# Fitting a helical minibinder to a site of mixed chemistry

A surface that sets aromatic rings beside polar loops asks two things of a binder. It must cover the rings with side chains of suitable shape, and it must supply partners for the polar groups that lose their water nearby. The target here, a cyclophilin-like fold protein from *Campylobacter anatolicus*, poses this problem to a three-helix minibinder of 70 residues.

Target sequence: MMKFIVFLLVLFINLNAGDQMKVVFKVGDESVSATLNDSSAARQFYDMLPLEVKLENYGSNEKIFSLPNRLSTANTHPNLKVSVGDISYYAPWGNIAIFHKPSRGDSQLYTIGRFDSDFSVVVNGSIAKIERAK

Starting binder sequence: MTPQEEFLRAYEEARRAVLAGRMTVEQAREYLEQAGQEIWSPVLEGYPAYAVAQHDAERAIRRIEEELAQ

Predicted starting complex, target first:
């Protein structure tokens, strides 16, 4: 009984620790991982993967790509600050913005994750395949 | 062409004009507000189109201002 309960608790802890959603952006032969946050919008993005997306510039600060469906931002607070490496949803367009220079957030930007490491391959890319990772 | 793609083109025109000194930030704001209203009105009609156009222009101007500050 005691050993079985401890085993279940360890499994329960491991399941919670594995709740972090990781994704991979593949650009040509290169790839970079990103970690999504625990927001509803992040989970919705994760659940629509895999995707193949066209990467476009939005000025000099952002790399953007379209989603096939809008994300619900219910029960999600917008980010008034964004950081380099952030992956955010822009609600008016229903698309993703990746910030690679210092930028201000606003009430319509919802950060869903950030890159784990150097993501210059995405900044310089034109097409990405985005897949779940674990 | 989607409304988003149309606005992106208007944004790039205004951005280049401001960076080249051919347009002030306030002239770009007026241009982008008008462009956004024209782009979104046929798709959304009414108040929702106005709100999207305002947010689009505000975001675009923030990015231009940030680029000028670099």
């Amino acid at each position: 009984m005691m050993k079985f309960i401890v085993f279940l608790l360890v499994l329960f802890i491991n399941l919670n620790a594995g709740d972090q959603m990781k994704v991979v952006f593949k650009v040509g032969d290169e790839s970079v991982s990103a970690t999504l946050n625990d927001s509803s919008a992040a989970r919705q993005f994760y659940d629509m993967l895999p995707l193949e997306v066209k990467l476009e510039n939005y000025g000099s600060n952002e790399k953007i790509f379209s989603l096939p469906n809008r994300l619900s931002t219910a029960n999600t607070h917008p980010n008034l600050k964004v950081s380099v490496g952030d992956i955010s949803y822009y609600a008016p367009w229903g698309n993703i913005a990746i910030f690679h220079k210092p930028s201000r957030g606003d009430s319509q930007l919802y950060t869903i994750g950030r890159f784990d490491s150097d993501f210059s391959v995405v900044v310089n890319g034109s097409i990405a395949k985005i897949e779940r990772a674990k | 062409m989607t409304p988003q793609e149309e606005f992106l083109r208007a944004y790039e025109e205004a951005r280049r004009a401001v960076l080249a000194g051919r347009m002030t930030v306030e002239q770009a704001r007026e241009y982008l507000e008008q462009a956004g209203q024209e782009i979104w009105s046929p798709v959304l009609e009414g108040y929702p189109a106005y709100a999207v156009a305002q947010h689009d222009a505000e975001r675009a101007i923030r990015r231009i201002e940030e680029e000028l500050a670099q």

The target's Y58, Y90 and W93 form the aromatic part of the site. Its polar parts include the stretch from G59 to E62 and a loop carrying the opposite charges of R104 and D106. All mutations are in the binder, and each design is compared with the parent sequence, the best found up to that point. Every structure, gain, loss and neutral effect is a computational estimate rather than a measurement.

## 1. R63E

Binder R63, in helix 3, forms a salt bridge with target E62, hydrogen-bonds to the R104 backbone and lies against Y58 and N61. With R63E applied, binding is predicted to be greatly reduced. The binder can no longer be placed reliably. Turning an attraction to target E62 into a repulsion may be responsible, at least in this parent sequence.

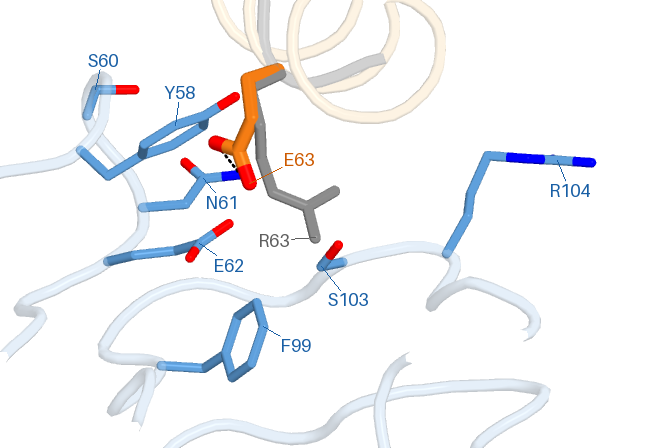
R63E, with the old side chain in gray, the new one in orange, and target residues including Y58, N61, E62 and R104 in blue. Only one of the repeated predictions is pictured each time, with dashes for its possible hydrogen bonds; the text follows the consensus of the predictions, so the two can differ.

## 2. A60R and R62A

Binder A60 only grazes target Y58, while its helix 3 neighbor R62 rests against target R104 and pairs with D106. In the event of A60R and R62A, computed affinity falls steeply. No dependable complex emerges. Either the added bulk or the lost salt bridge could be the cause, and this design cannot separate them.

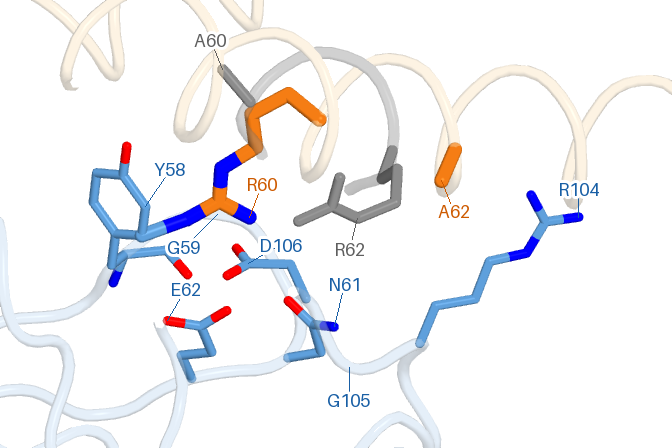
A60R and R62A near target Y58, R104 and D106.

## 3. R59K and E65L

In helix 3, binder R59 lies across target Y58 and Y90 and pairs with E62, while binder E65 pairs with target R104. The predicted binding verdict on R59K with E65L is much worse. The bound arrangement becomes uncertain. Lysine lacks arginine's flat guanidinium group and leucine cannot form a salt bridge, so both mutations may contribute.

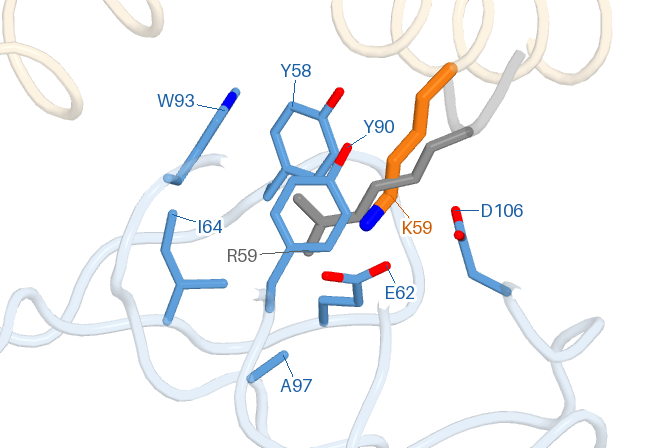
R59K among target Y58, E62, Y90 and W93.

## 4. E67F

Binder E67, near the end of helix 3, hydrogen-bonds to target S60. With E67F applied, modelled binding is far weaker. The new contacts cannot be assigned, but a hydrophobic ring plausibly fits poorly at this polar edge.

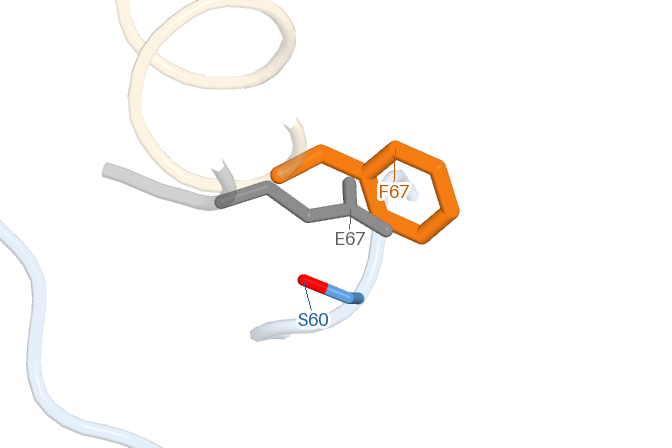
E67F beside target S60.

## 5. D56F

Binder D56, in helix 3, hydrogen-bonds to target Y90 and W93 and sits against the W93 ring. Given D56F, affinity is expected to drop sharply. The model finds no trustworthy fit. The tyrosine hydroxyl and tryptophan NH probably need a compact hydrogen-bond acceptor, which another ring cannot replace.

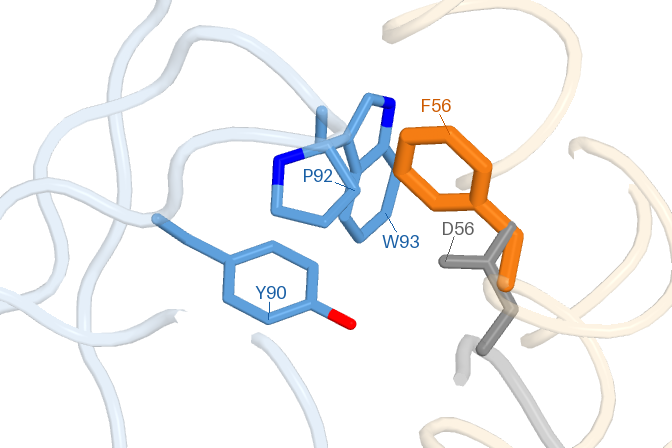
D56F with target Y90, P92 and W93.

## 6. R59N

Here binder R59, which spans target Y58, Y90 and E62, changes alone. For R59N, the computed verdict is a large loss of binding. The binder's placement is unresolved. Asparagine is short and neutral, so it presumably neither covers the rings nor complements the target's carboxylate.

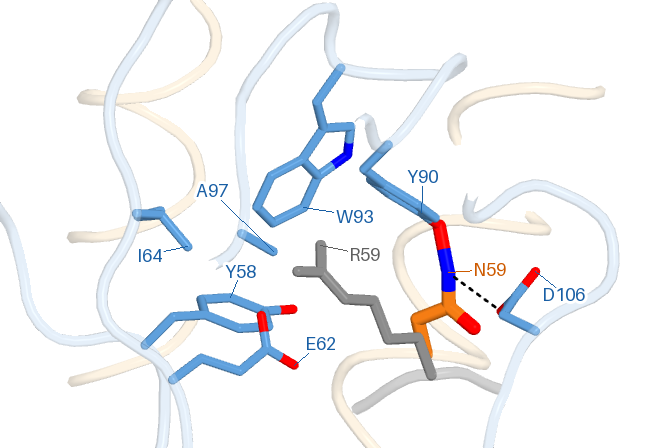
R59N near target Y58, E62 and Y90.

## 7. E12V

Binder E12, in helix 1, hydrogen-bonds to the backbone of target G59. With E12V in place, predicted binding is severely reduced. There is no reliable interface to inspect. Removing the carboxylate may matter, and valine is also a poorer helix former.

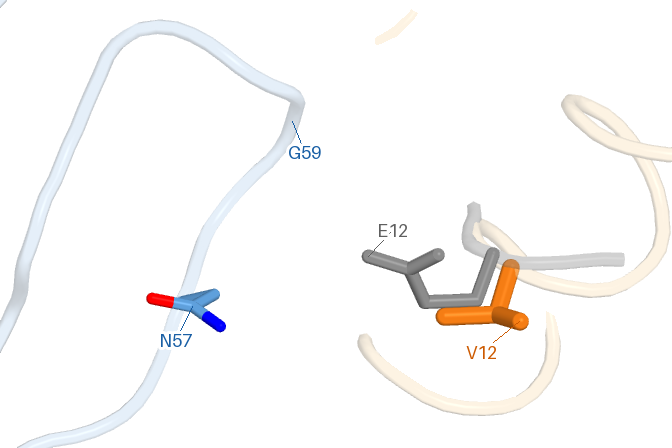
E12V beside target N57 and G59.

## 8. L8I and Y47G

Binder L8, in helix 1, touches target Y58, whereas binder Y47, in helix 3, makes no lasting contact with the target. In the event of L8I and Y47G, affinity is predicted to increase. Both mutations enter the parent sequence.

Binder I8 reaches target W93 as well as Y58, and binder H55 gains contact with target P92. Some contacts lapse, including the hydrogen bond from binder Q4 to the target's W93 backbone. Isoleucine may fit the rings better, or glycine may let the helices settle differently, but neither mutation can be credited alone.

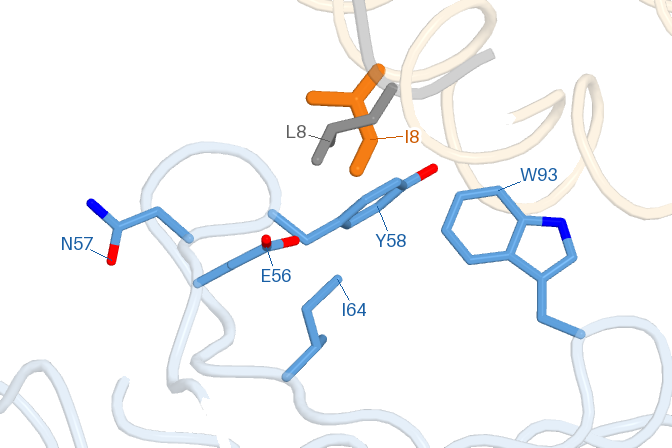
L8I with target Y58, I64 and W93.

## 9. E12Q

Binder E12 still bonds to the backbone of target G59 in the new parent sequence. The modelled binding verdict on E12Q is far worse. Glutamine only brushes target N57, and binder W40 and H55 lose contact with target W93 and P92, respectively. Since glutamine is close to glutamate in size and valine also fares badly, the negative charge seems to matter.

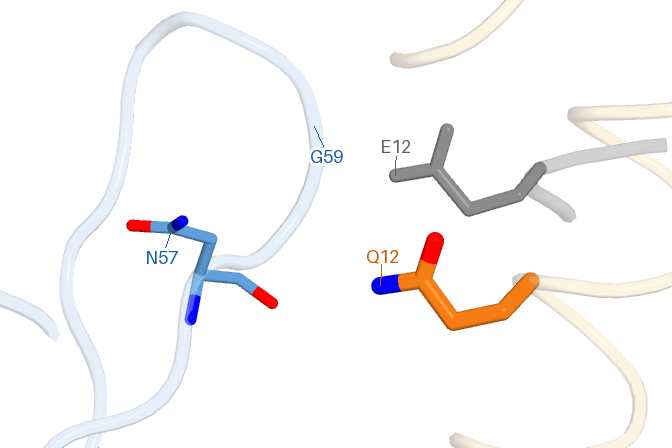
E12Q near target N57 and G59.

## 10. R63E

In the parent sequence carrying I8 and G47, binder R63 touches target N61, pairs with E62 and bonds to the R104 backbone. With R63E applied, binding is predicted to be enhanced, and the mutation is carried forward.

Binder E63 lies against target Y58, N61 and E62, despite the like charge of the last. Binder R62 gains a hydrogen bond to the target's G105 backbone, and binder E66 gains one to target S103. Better engagement of this loop may outweigh the repulsion. The same mutation is strongly disfavored in design 1, so its effect depends on L8I, Y47G or both.

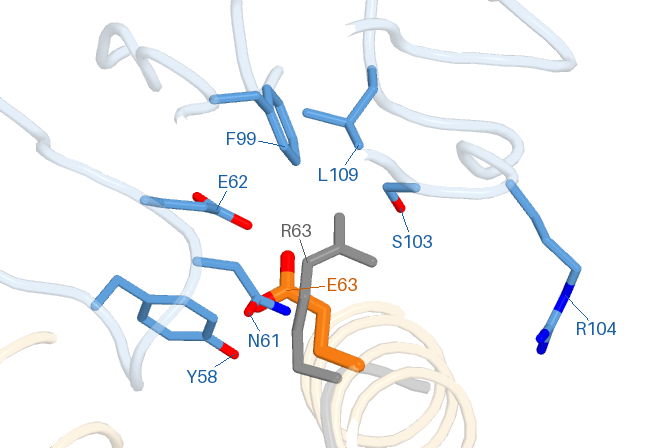
R63E among target Y58, N61, E62 and S103.

## 11. Q4E

Binder Q4, early in helix 1, rests on target W93. Given Q4E, computed affinity decreases greatly. No well-defined complex remains. The shape hardly changes, so a likely cost is that of stripping water from a charged group beside the indole ring.

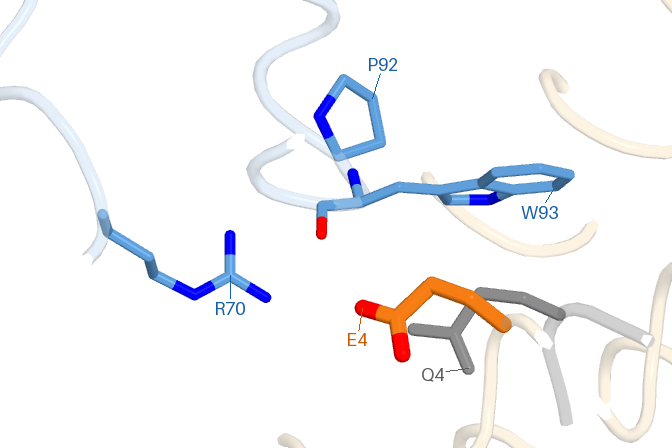
Q4E with target R70, P92 and W93.

## 12. Y11F

Binder Y11, in helix 1, lies against target Y58 and G59. For Y11F, the predicted verdict is improved binding, and F11 joins the parent sequence.

The ring keeps the same partners, and binder E66 gains a hydrogen bond to target N61. The hydroxyl may have been costly to bury. Binder E12 and E67 lose their hydrogen bonds to target G59 and S60, so those bonds alone do not explain the earlier sensitivity of these positions.

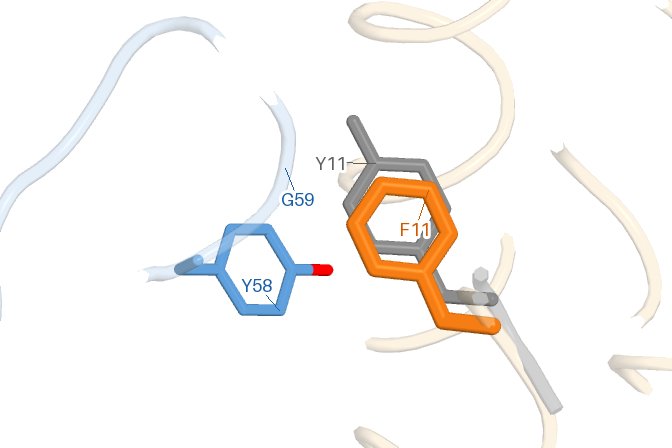
Y11F beside target Y58 and G59.

## 13. Q4P and F11Y

Binder Q4 contacts target W93, and binder F11 contacts target Y58 and G59. With Q4P and F11Y applied, binding is expected to be much weaker. Both positions keep their partners, but binder V52 and H55 leave target P92, and H55 turns toward target D106. Restoring the hydroxyl undoes a favorable mutation, and proline may add to the loss by altering the start of helix 1.

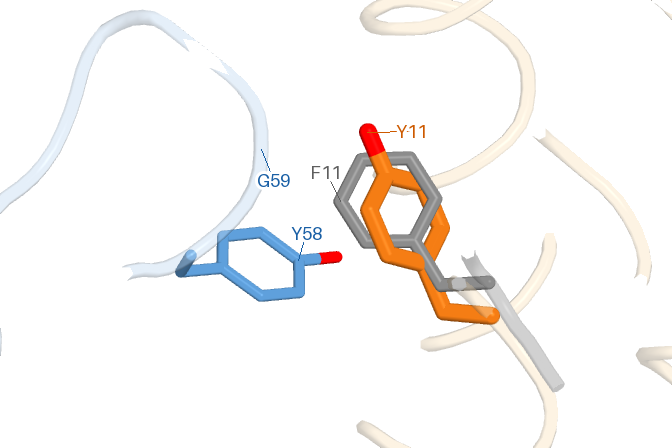
F11Y near target Y58 and G59.

## 14. E65M

Binder E65 forms a salt bridge with target R104. In the event of E65M, modelled affinity decreases. Methionine finds no stable partner, and binder R62 also loses contact with R104. The acid probably helps hold that flexible target arginine against helix 3.

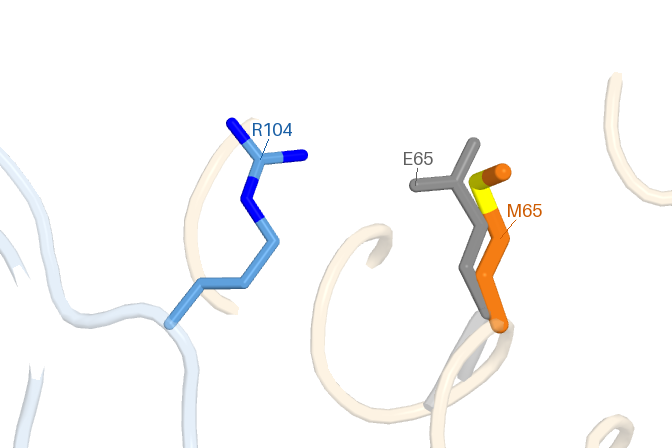
E65M beside target R104.

## 15. E66W

Binder E66, in helix 3, hydrogen-bonds to target N61, S103 and the R104 backbone. The computed binding verdict on E66W is much worse. Tryptophan leans on target P102 and R104 without replacing those bonds, while binder W40 and V52 lose contact with target W93 and P92. The bulky ring appears to disturb the fit well beyond its own position.

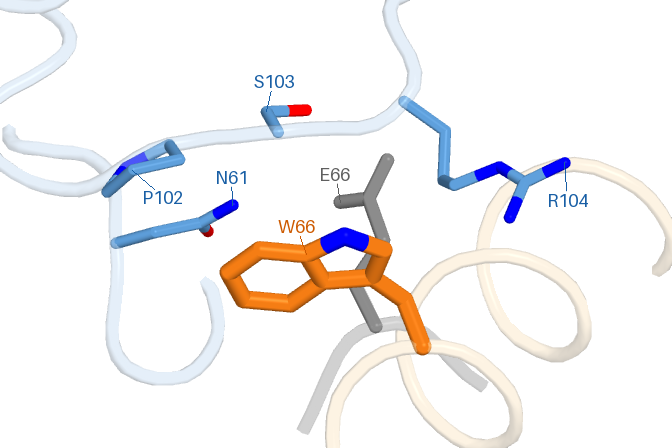
E66W among target N61, P102, S103 and R104.

## 16. Q70M

Q70, the binder's last residue, makes only glancing contact with target N61 and K101. With Q70M applied, predicted binding is roughly maintained, and the parent sequence keeps Q70. Methionine settles against target K101, and binder E67 regains its bond to target S60. Contacts at a mobile chain end are probably worth little.

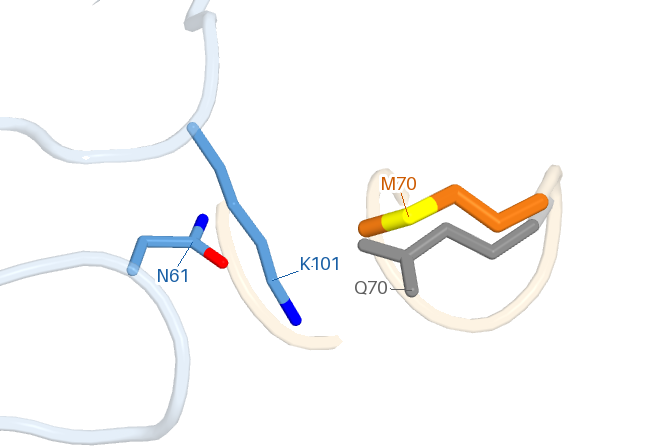
Q70M near target N61 and K101.

## 17. E63M

Binder E63 sits against target Y58, N61 and the like-charged E62. Given E63M, affinity is predicted to fall sharply. Methionine keeps only the Y58 contact, and binder V52 and H55 come away from target P92. Relieving an apparent repulsion is thus no guarantee of a gain. In this parent sequence, glutamate may help seat helix 3 in a way that neither methionine nor arginine does.

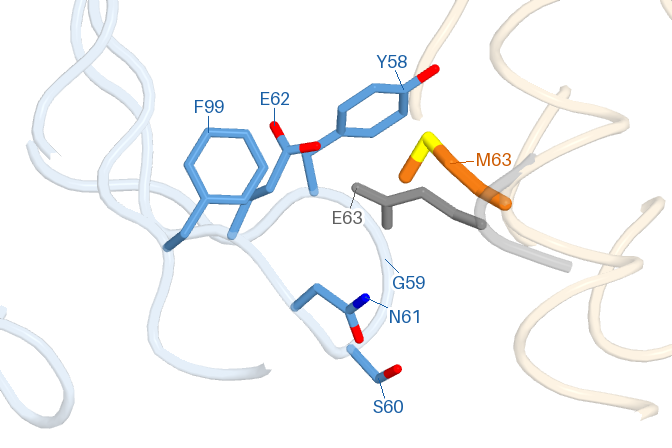
E63M with target Y58, N61 and E62.

## 18. R62K and E65D

Binder R62 hydrogen-bonds to target S103, lies along R104 and G105, and pairs with D106. Binder E65 pairs with target R104. For R62K with E65D, the modelled verdict is worsened binding. Lysine touches target R104 and bonds to the G105 backbone but lacks the salt bridge, while aspartate scarcely reaches R104. Both charges are preserved, which suggests that reach and geometry matter at one or both positions.

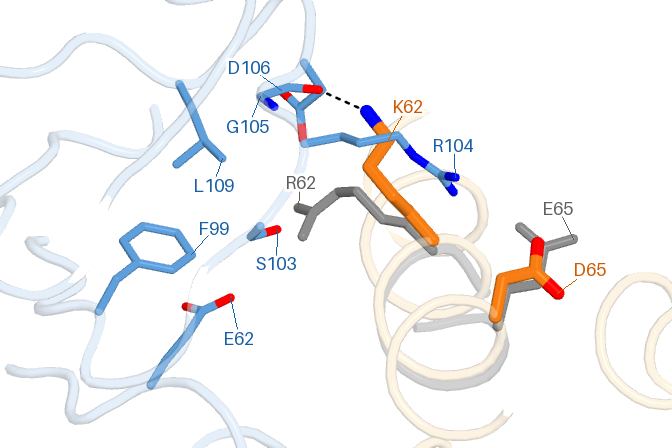
R62K and E65D beside target S103, R104, G105 and D106.

## What the target wants from a binder

The best sequence is design 12, which carries L8I, Y11F, Y47G and R63E. It is predicted to bind far better than the starting binder, and its interface is modelled with confidence.

Final binder sequence: MTPQEEFIRAFEEARRAVLAGRMTVEQAREYLEQAGQEIWSPVLEGGPAYAVAQHDAERAIREIEEELAQ

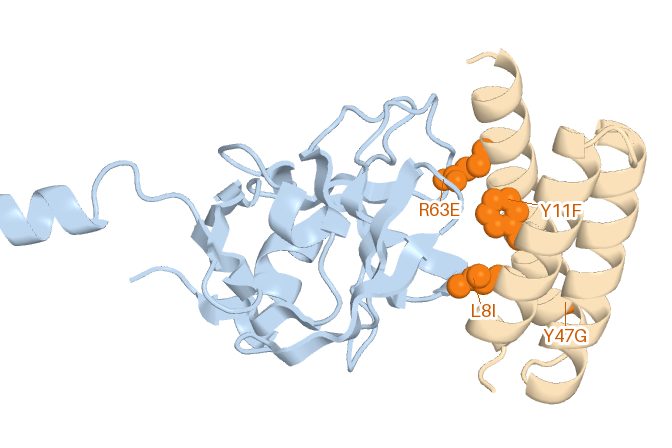
The final complex, with the target in pale blue, the binder in pale orange and the side chains that differ from the start as orange spheres.

Over target Y58 and W93, the predictions favor an uncharged, largely hydrophobic cover, supplied by binder Q4, F7, I8, F11 and W40. The benefit of I8 is seen only together with G47. The aromatic patch also calls for polar partners: a small acceptor, binder D56, for target Y90 and W93, and a long cation, binder R59, that crosses the tyrosines to target E62. Binder V52 and H55 meet target P92, a contact that several poor designs lose.

Along the target loop from S103 to D106, the predictions favor long, charged side chains, namely binder R62, E65 and E66. They also favor glutamate at binder position 63, though only in the background containing I8 and G47. Binder E12 and E67 are best retained, although the final contacts do not explain why, while position 70 tolerates methionine.

The predictions disfavor aromatic bulk at binder positions 56, 66 and 67, a negative charge at position 4, methionine at 63 or 65, and shortening of the side chains that form salt bridges. Because a mutation's effect can reverse with its background, one that fails early may deserve another test once the parent sequence has changed.